Interviewer: The target is the Escherichia coli lipoprotein YghG: CASHNENASLLAKKQAQNISQNLPIKSAGYTLVLAQSSGTTVKMTIISEAGTQTTQTPDAFLTSYQRQMCADPTVKLMITEGINYSITINDTRTGNQYQRKLDRTTCGIVKA

The starting nanobody, numbered sequentially along its chain, is: EVQLLESGGGLVQPGGSLRLSCAASGFTSDKSLESWVRQAPGKGPEWVSGIITDSGETYYADSVKGRFTISRDNSKNTLYLQMNSLRAEDTAVYYCAKEEYDKRDGESGTYRGQGTLVTVSS

The predicted pose of the binder on its target:
Amino acid sequence: CASHNENASLLAKKQAQNISQNLPIKSAGYTLVLAQSSGTTVKMTIISEAGTQTTQTPDAFLTSYQRQMCADPTVKLMITEGINYSITINDTRTGNQYQRKLDRTTCGIVKA
Amino acid sequence: EVQLLESGGGLVQPGGSLRLSCAASGFTSDKSLESWVRQAPGKGPEWVSGIITDSGETYYADSVKGRFTISRDNSKNTLYLQMNSLRAEDTAVYYCAKEEYDKRDGESGTYRGQGTLVTVSS
Repeated sequence: CASHNENASLLAKKQAQNISQNLPIKSAGYTLVLAQSSGTTVKMTIISEAGTQTTQTPDAFLTSYQRQMCADPTVKLMITEGINYSITINDTRTGNQYQRKLDRTTCGIVKA
Repeated sequence: EVQLLESGGGLVQPGGSLRLSCAASGFTSDKSLESWVRQAPGKGPEWVSGIITDSGETYYADSVKGRFTISRDNSKNTLYLQMNSLRAEDTAVYYCAKEEYDKRDGESGTYRGQGTLVTVSS
């Protein structure tokens, strides 16, 4: 129905707000600095720290982060409700952006 | 309605300076990452610098660190990029980019303006 997509949009907004309350979060040379919503998407923005002290490339970090998020019960619930996550890394070394989308397919979530 | 307007580009000799401005209106978020992204001819976009509007924390690509300074005037809702010690490789169209926090509709919620051209040439 017309309101189902609006409900998912409200959930995405609330999820982004919940994540935002604890920012910034640093891990393994990457810092999550922003969480926002757009439609039914929760957009998460990560900035890499400069230098060689990071142990993972941005792609390797995103693969590990995807695995962790897809296992999180809250993320599973949100994806089941029609939300997806768009994760972007702005790499300070190169200026390149790296992106990963988490949804039912990329997280391998079986419908309940 | 969200609007972004870049200005301040131009032709400058190597070693020179320019200050870019991005006037914004229609944004509702108290906390966002506001960025400068540039695109040189024949290349993909390159994220240059960002500032978190609430905390004032700044981030820079290695290629510009020490030469460029991002800043914001919250009272004017205006983002700045001070570019010093300019080099030929800084030639690009520069865009400001802002995230619209809590937007219901539309795409990713990332907005950018029309861009302002910076040419660094002898």

Designer: All structures and outcomes here are computed, and none is measured.

Interviewer: What does Y101V+D105T do to the binder in the first round?

Designer: It leaves predicted binding about the same. Binder Y101 lies against target Q36, whereas the smaller V101 meets target S38, T41 and K43 in a shifted pose. Binder I52 loses target V33, while binder W47 and E99 pick up target Q97. Position 105 makes no lasting contact either way. The start remains the running best.

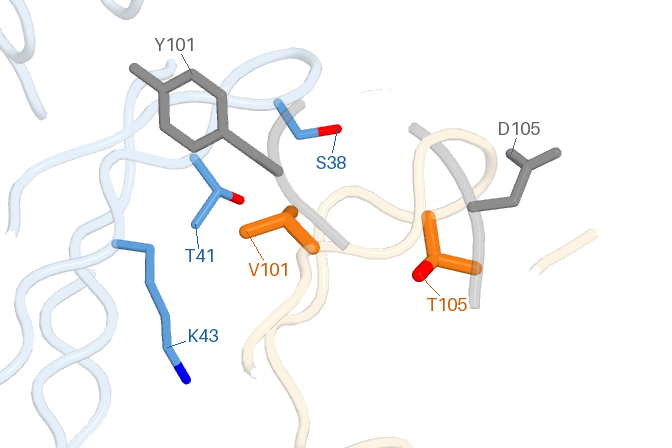
Y101V+D105T near target S38, T41 and K43, with the old binder overlaid on the new pose, old side chains gray, new ones orange and target residues blue. Each close-up shows one of several predicted models, with close polar atoms joined by dashes; the text follows the consensus of the predictions, so the two can differ.

Interviewer: And D105T alone?

Designer: It performs on a par with the start in silico and is not kept. The replacement removes a negative charge from the binder's CDR3 loop, but neither aspartate nor threonine holds on to the target.

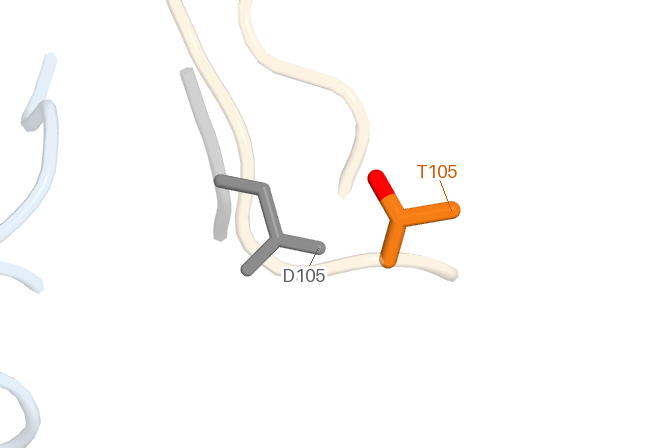
D105T, with the old binder overlaid on the new pose and no target residue close enough to draw.

Interviewer: What about E99T+R104V?

Designer: That variant is far less likely to bind, by the model, and cannot be placed reliably. Binder E99 has a salt bridge with target K43, which neutral threonine cannot make, while binder R104 has no regular partner. Losing the bridge is a plausible cause, though the replacements are not separated.

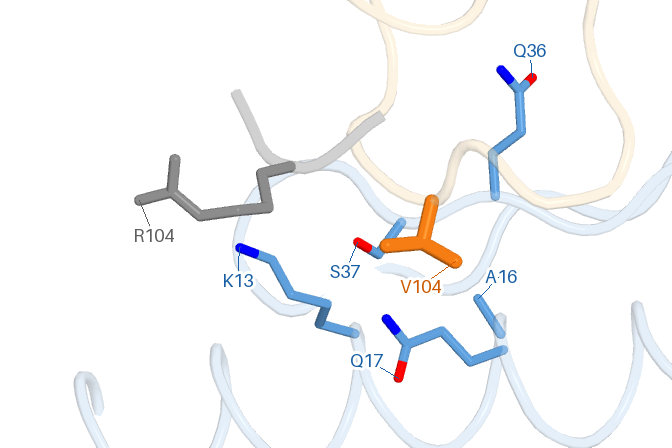
R104V with target K13, Q17 and Q36, the old binder overlaid on the new pose.

Interviewer: How does L33Y+Y59N fare?

Designer: It underperforms badly in silico, with no dependable pose. Binder L33, in CDR1, only grazes the target, but Y59, in CDR2, rests on the hydrophobic target strand residues V33 and I47. A small polar asparagine may cover these poorly, or the added tyrosine may crowd the site. This round cannot tell which.

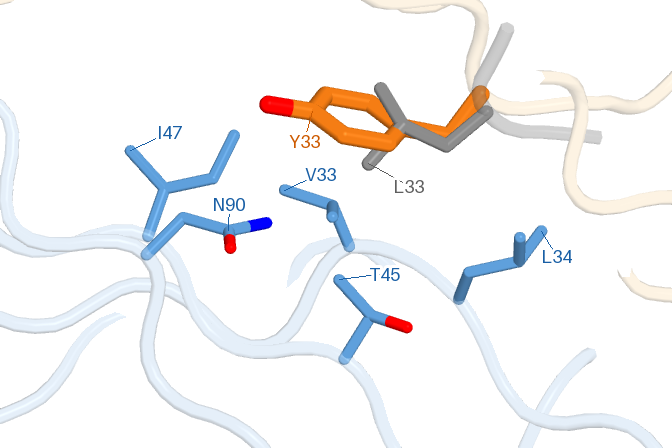
L33Y with target V33, L34, T45, I47 and N90.

Interviewer: What happens with E99T+Y101L?

Designer: The pair is predicted to destabilize the complex severely, leaving its arrangement uncertain. It removes both the glutamate that pairs with target K43 and the ring that lies on target Q36. Both variants carrying E99T fall sharply, which adds to the suspicion against that replacement.

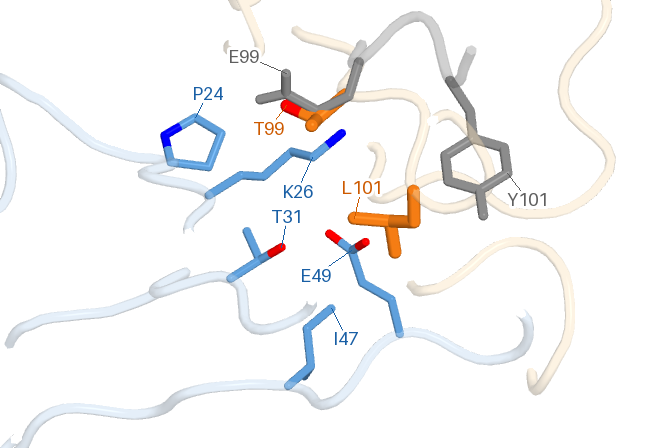
E99T+Y101L with target P24, K26, I47 and E49, the old binder overlaid on the new pose.

Interviewer: And K31R+S108M?

Designer: By the model, it is about as likely to bind as the start, which stays. Both original residues merely brush the target. Binder R31 hydrogen-bonds to the backbone of target V33 and leans on target L34, while binder M108 meets target Q36 and K43. However, the pose shifts, and binder W47 and D62 lose their backbone hydrogen bonds with target G95 and T92. Gains and losses may cancel.

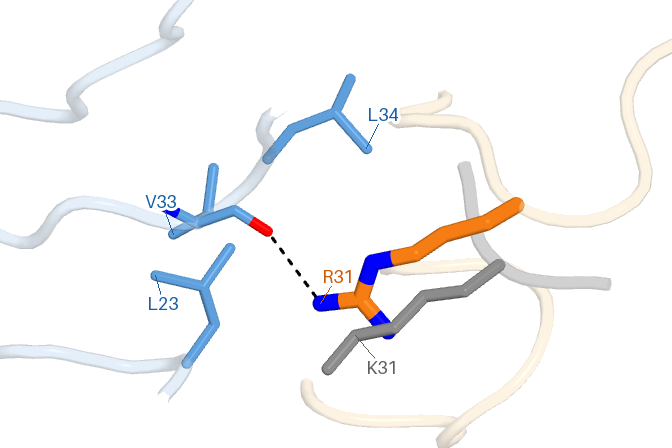
K31R with target L23, V33 and L34.

Interviewer: What does Y101K do?

Designer: Predicted binding hardly changes, so it is set aside. The tyrosine's contact with target Q36 gives way to a lysine that just skims target S37, and binder I52 moves from target V33 to L34. In this pose the ring seems dispensable.

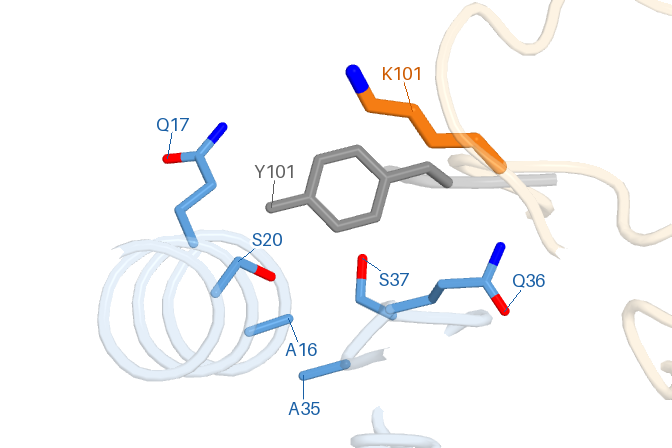
Y101K with target A16, Q17, S20, Q36 and S37.

Interviewer: How about E57T+R104D?

Designer: It is predicted to weaken binding, and no clear pose emerges. Neither binder E57 nor R104 touches the target consistently in the starting design, so the contacts do not explain the drop.

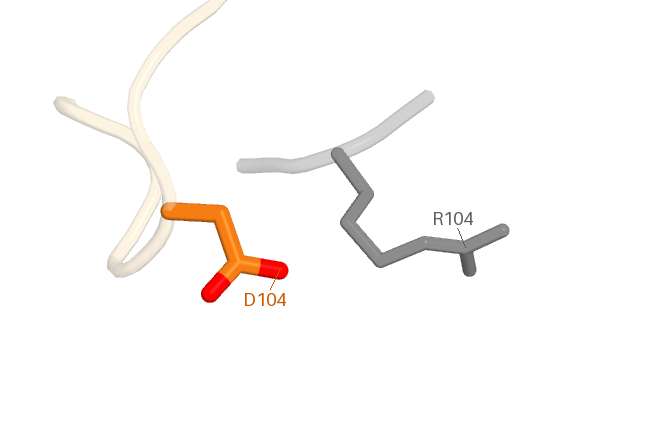
R104D, with the old binder overlaid on the new pose and no target residue within drawing distance.

Interviewer: What comes of L33Y+S108N?

Designer: It roughly ties with the start in silico and is not carried forward. Binder Y33 settles against target L34 and T45, which leucine only grazes, and binder N108 stays as peripheral as serine. Since tyrosine can fit here, Y59N becomes the likelier cause of the earlier drop with L33Y+Y59N.

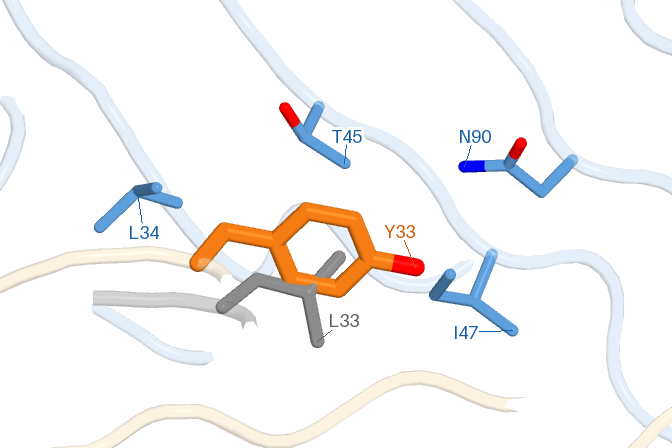
L33Y with target L34, T45, I47 and N90.

Interviewer: And K103L+D105T?

Designer: This pair is predicted to strengthen binding greatly and becomes the running best. Binder K103 scarcely reaches target S38, but in a shifted pose L103 rests on S20 of the target helix, with binder T105 brushing target K13 and Q17. Binder E99 now hydrogen-bonds to target T45, and binder E57 forms a salt bridge with target K26 while sitting near the like-charged target E49. Because D105T alone changes little, I infer that the leucine matters, by itself or with the threonine. An uncharged side chain may lie more comfortably against the helix.

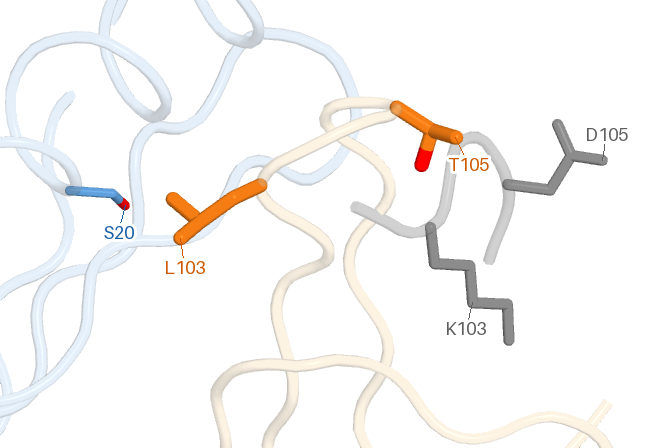
K103L+D105T with target S20, the old binder overlaid on the new pose.

Interviewer: On that design, what does E99Q+Y101V do?

Designer: It underperforms the running best in silico by a wide margin. In this pose binder Y101 spans target A16, Q17, S20 and Q36, and hydrogen-bonds to the Q17 backbone. Valine reaches only target L34 and Q36. Binder Q99 keeps the bond to target T45 and adds one to Q36, but lacks the charge, and binder L33 and W47 both let go of target I47. Either replacement could be responsible.

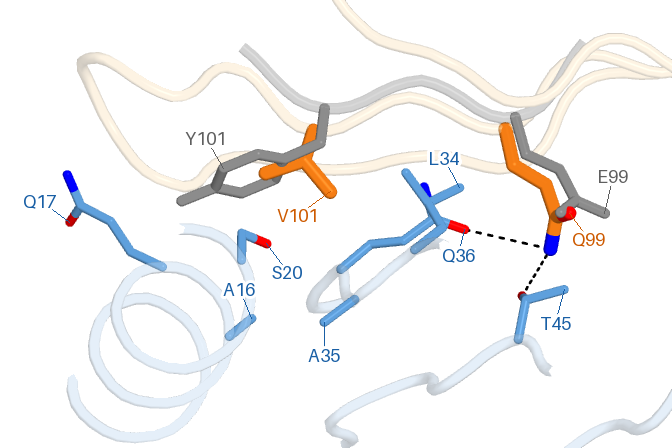
E99Q+Y101V with target A16, Q17, S20, L34, Q36 and T45.

Interviewer: What about Y59N+T105E?

Designer: Binding is much less likely, by the model, and there is no trustworthy pose. The binder gives up the ring covering target I47 and adds a charge where its T105 only skims the target helix. A second sharp fall involving Y59N suggests that the ring matters, although that replacement is never isolated.

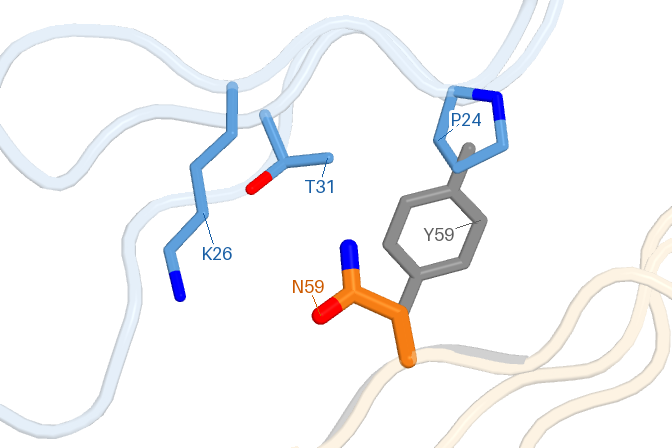
Y59N with target P24, K26 and T31, the old binder overlaid on the new pose.

Interviewer: How does T110D fare?

Designer: It is predicted to stabilize the complex and joins the running best. Binder T110 hardly reaches target Q36 and K43, whereas D110 hydrogen-bonds to the glutamine and forms a salt bridge with the lysine. A carboxylate suits this spot, where a hydrogen-bond donor sits beside a positive charge, and that probably explains the gain.

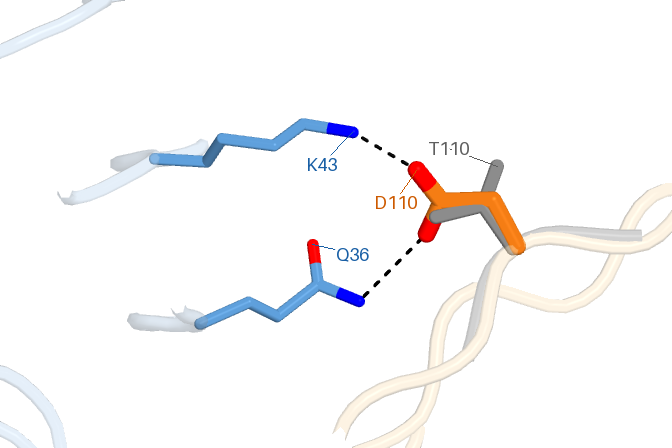
T110D with target Q36 and K43.

Interviewer: What happens with K31R+Y101V?

Designer: It outperforms the running best in silico, and both replacements are kept. Where binder K31 makes only glancing contact, R31 hydrogen-bonds to the backbone of target S20 and lies on target L34. Valine gives up the tyrosine's broad contact with the helix, but other CDR3 residues engage: the backbones of binder R104 and G106 bond to target Q17 and S37, respectively. A smaller residue may let the loop settle closer. Both replacements appear earlier in pairs that bring no gain, so context seems to matter, and neither earns sole credit.

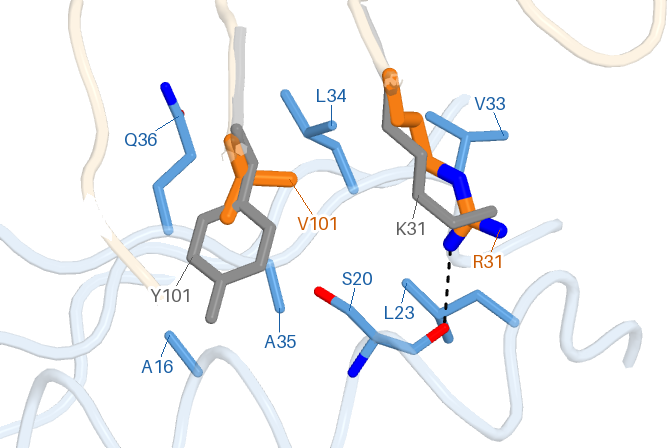
K31R+Y101V with target S20, L23, L34 and Q36.

Interviewer: And E100L+V101F?

Designer: The predicted stability of the complex is much the same, so the running best stands. Binder position 100 bonds to target Q36 through its backbone, which leucine does as glutamate does. Binder F101 restores a ring against target A16, Q17 and S20, but the backbone bonds from binder R104 and G106 disappear. It looks like an even trade.

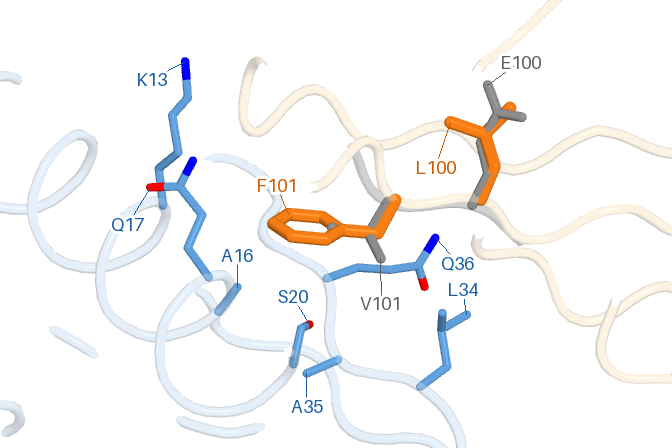
E100L+V101F with target A16, Q17, S20 and Q36.

Interviewer: What does S108G do?

Designer: It is predicted to strengthen binding slightly and is carried forward. Binder S108 lies against target Q36 and S37 and hydrogen-bonds to the S37 backbone. Glycine instead pairs backbone to backbone with target S37, as binder G106 now does too. Having no side chain may let the loop fit the strand more closely, though binder E57 loses its salt bridge with target K26.

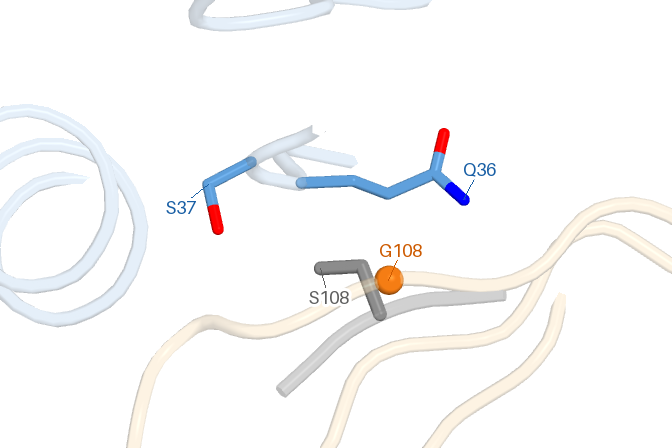
S108G with target Q36 and S37.

Interviewer: How about E99W+D110N?

Designer: It is predicted to destabilize the complex greatly, and the binder finds no convincing placement. Binder E99 bonds to target T45, and binder D110 to target Q36 and K43. The pair removes both negative charges and puts a bulky ring into a polar site. Lost charge, crowding or both could account for the result.

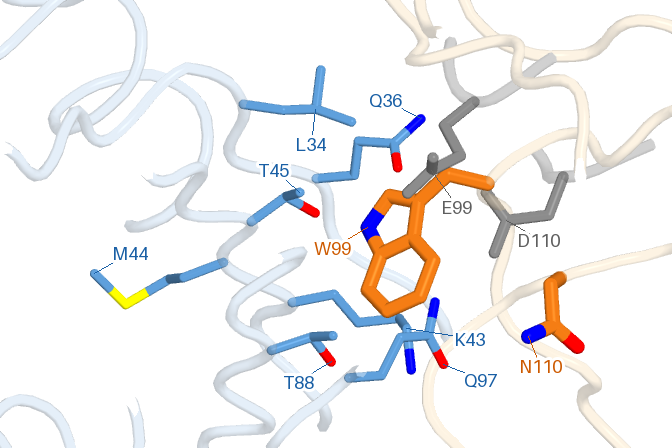
E99W+D110N with target L34, Q36, K43 and T45.

Interviewer: What comes of V101L?

Designer: It is about level with the running best in silico, so valine stays. The longer leucine keeps the contact with target Q36 and adds target L34. Binder E57 regains target K26, but binder G109 loses its backbone bond to target Q36.

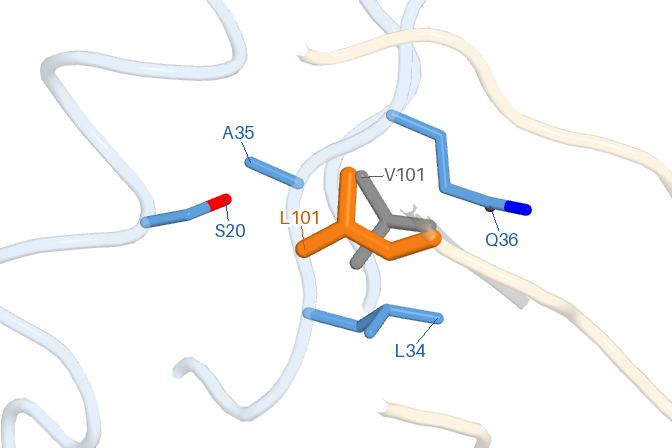
V101L with target S20, L34, A35 and Q36.

Interviewer: And E57K?

Designer: Predicted binding is essentially unchanged, and the replacement is not kept. Binder E57 has no persistent partner in the running best, while K57 forms a salt bridge with target E49. Binder D62 meanwhile trades target R93 for A50. A new charge pair need not bring a net benefit.

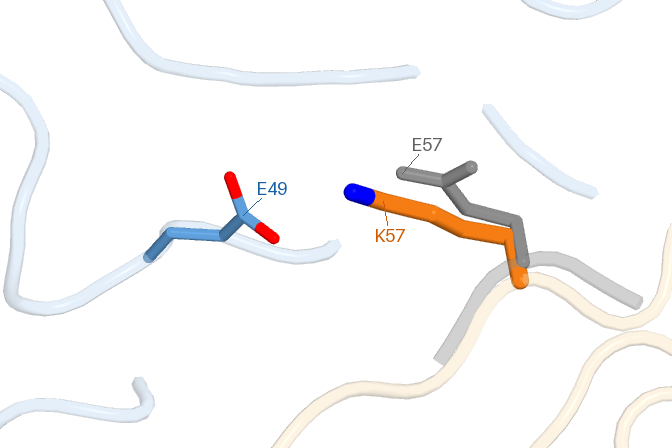
E57K with target E49.

Interviewer: Which design comes out best overall?

Designer: The one carrying K31R+Y101V+K103L+D105T+S108G+T110D, which far outperforms the start in silico and has a confidently predicted interface: EVQLLESGGGLVQPGGSLRLSCAASGFTSDRSLESWVRQAPGKGPEWVSGIITDSGETYYADSVKGRFTISRDNSKNTLYLQMNSLRAEDTAVYYCAKEEVDLRTGEGGDYRGQGTLVTVSS

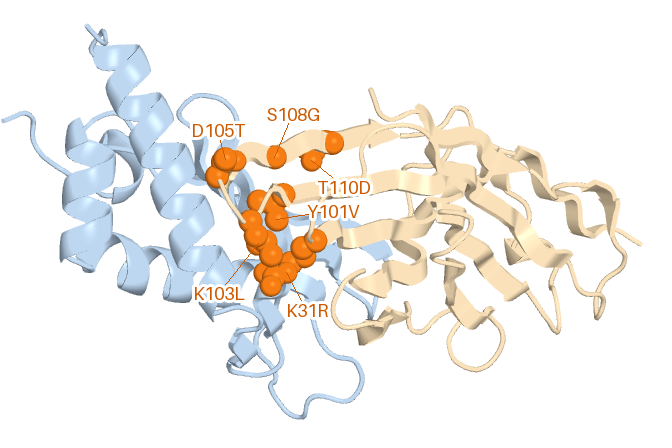
The whole final complex, with the target pale blue, the binder pale orange and side chains that differ from the start as orange spheres.

Interviewer: What does this target want from a binder?

Designer: The predictions favor hydrophobic cover for target V33 and I47, supplied by binder L33, W47, I52 and Y59. The nanobody framework takes part directly, with its W47 and D62 making backbone hydrogen bonds to target G95 and T92.

They also favor acidic side chains at binder 99 and 110, facing target T45, Q36 and K43. Much of the remaining CDR3 contact runs through its backbone, to target Q17, Q36 and S37. That arrangement goes with leucine at binder 103 alongside threonine at 105, arginine at 31 alongside valine at 101, and, by a small margin, glycine at 108.

Binder position 101 accepts several side chains, depending on its surroundings, and 57 accepts either charge. The changes to avoid are replacing binder E99 or exchanging the Y59 ring for asparagine: every such variant is predicted to bind far more weakly, although each also carries a second replacement.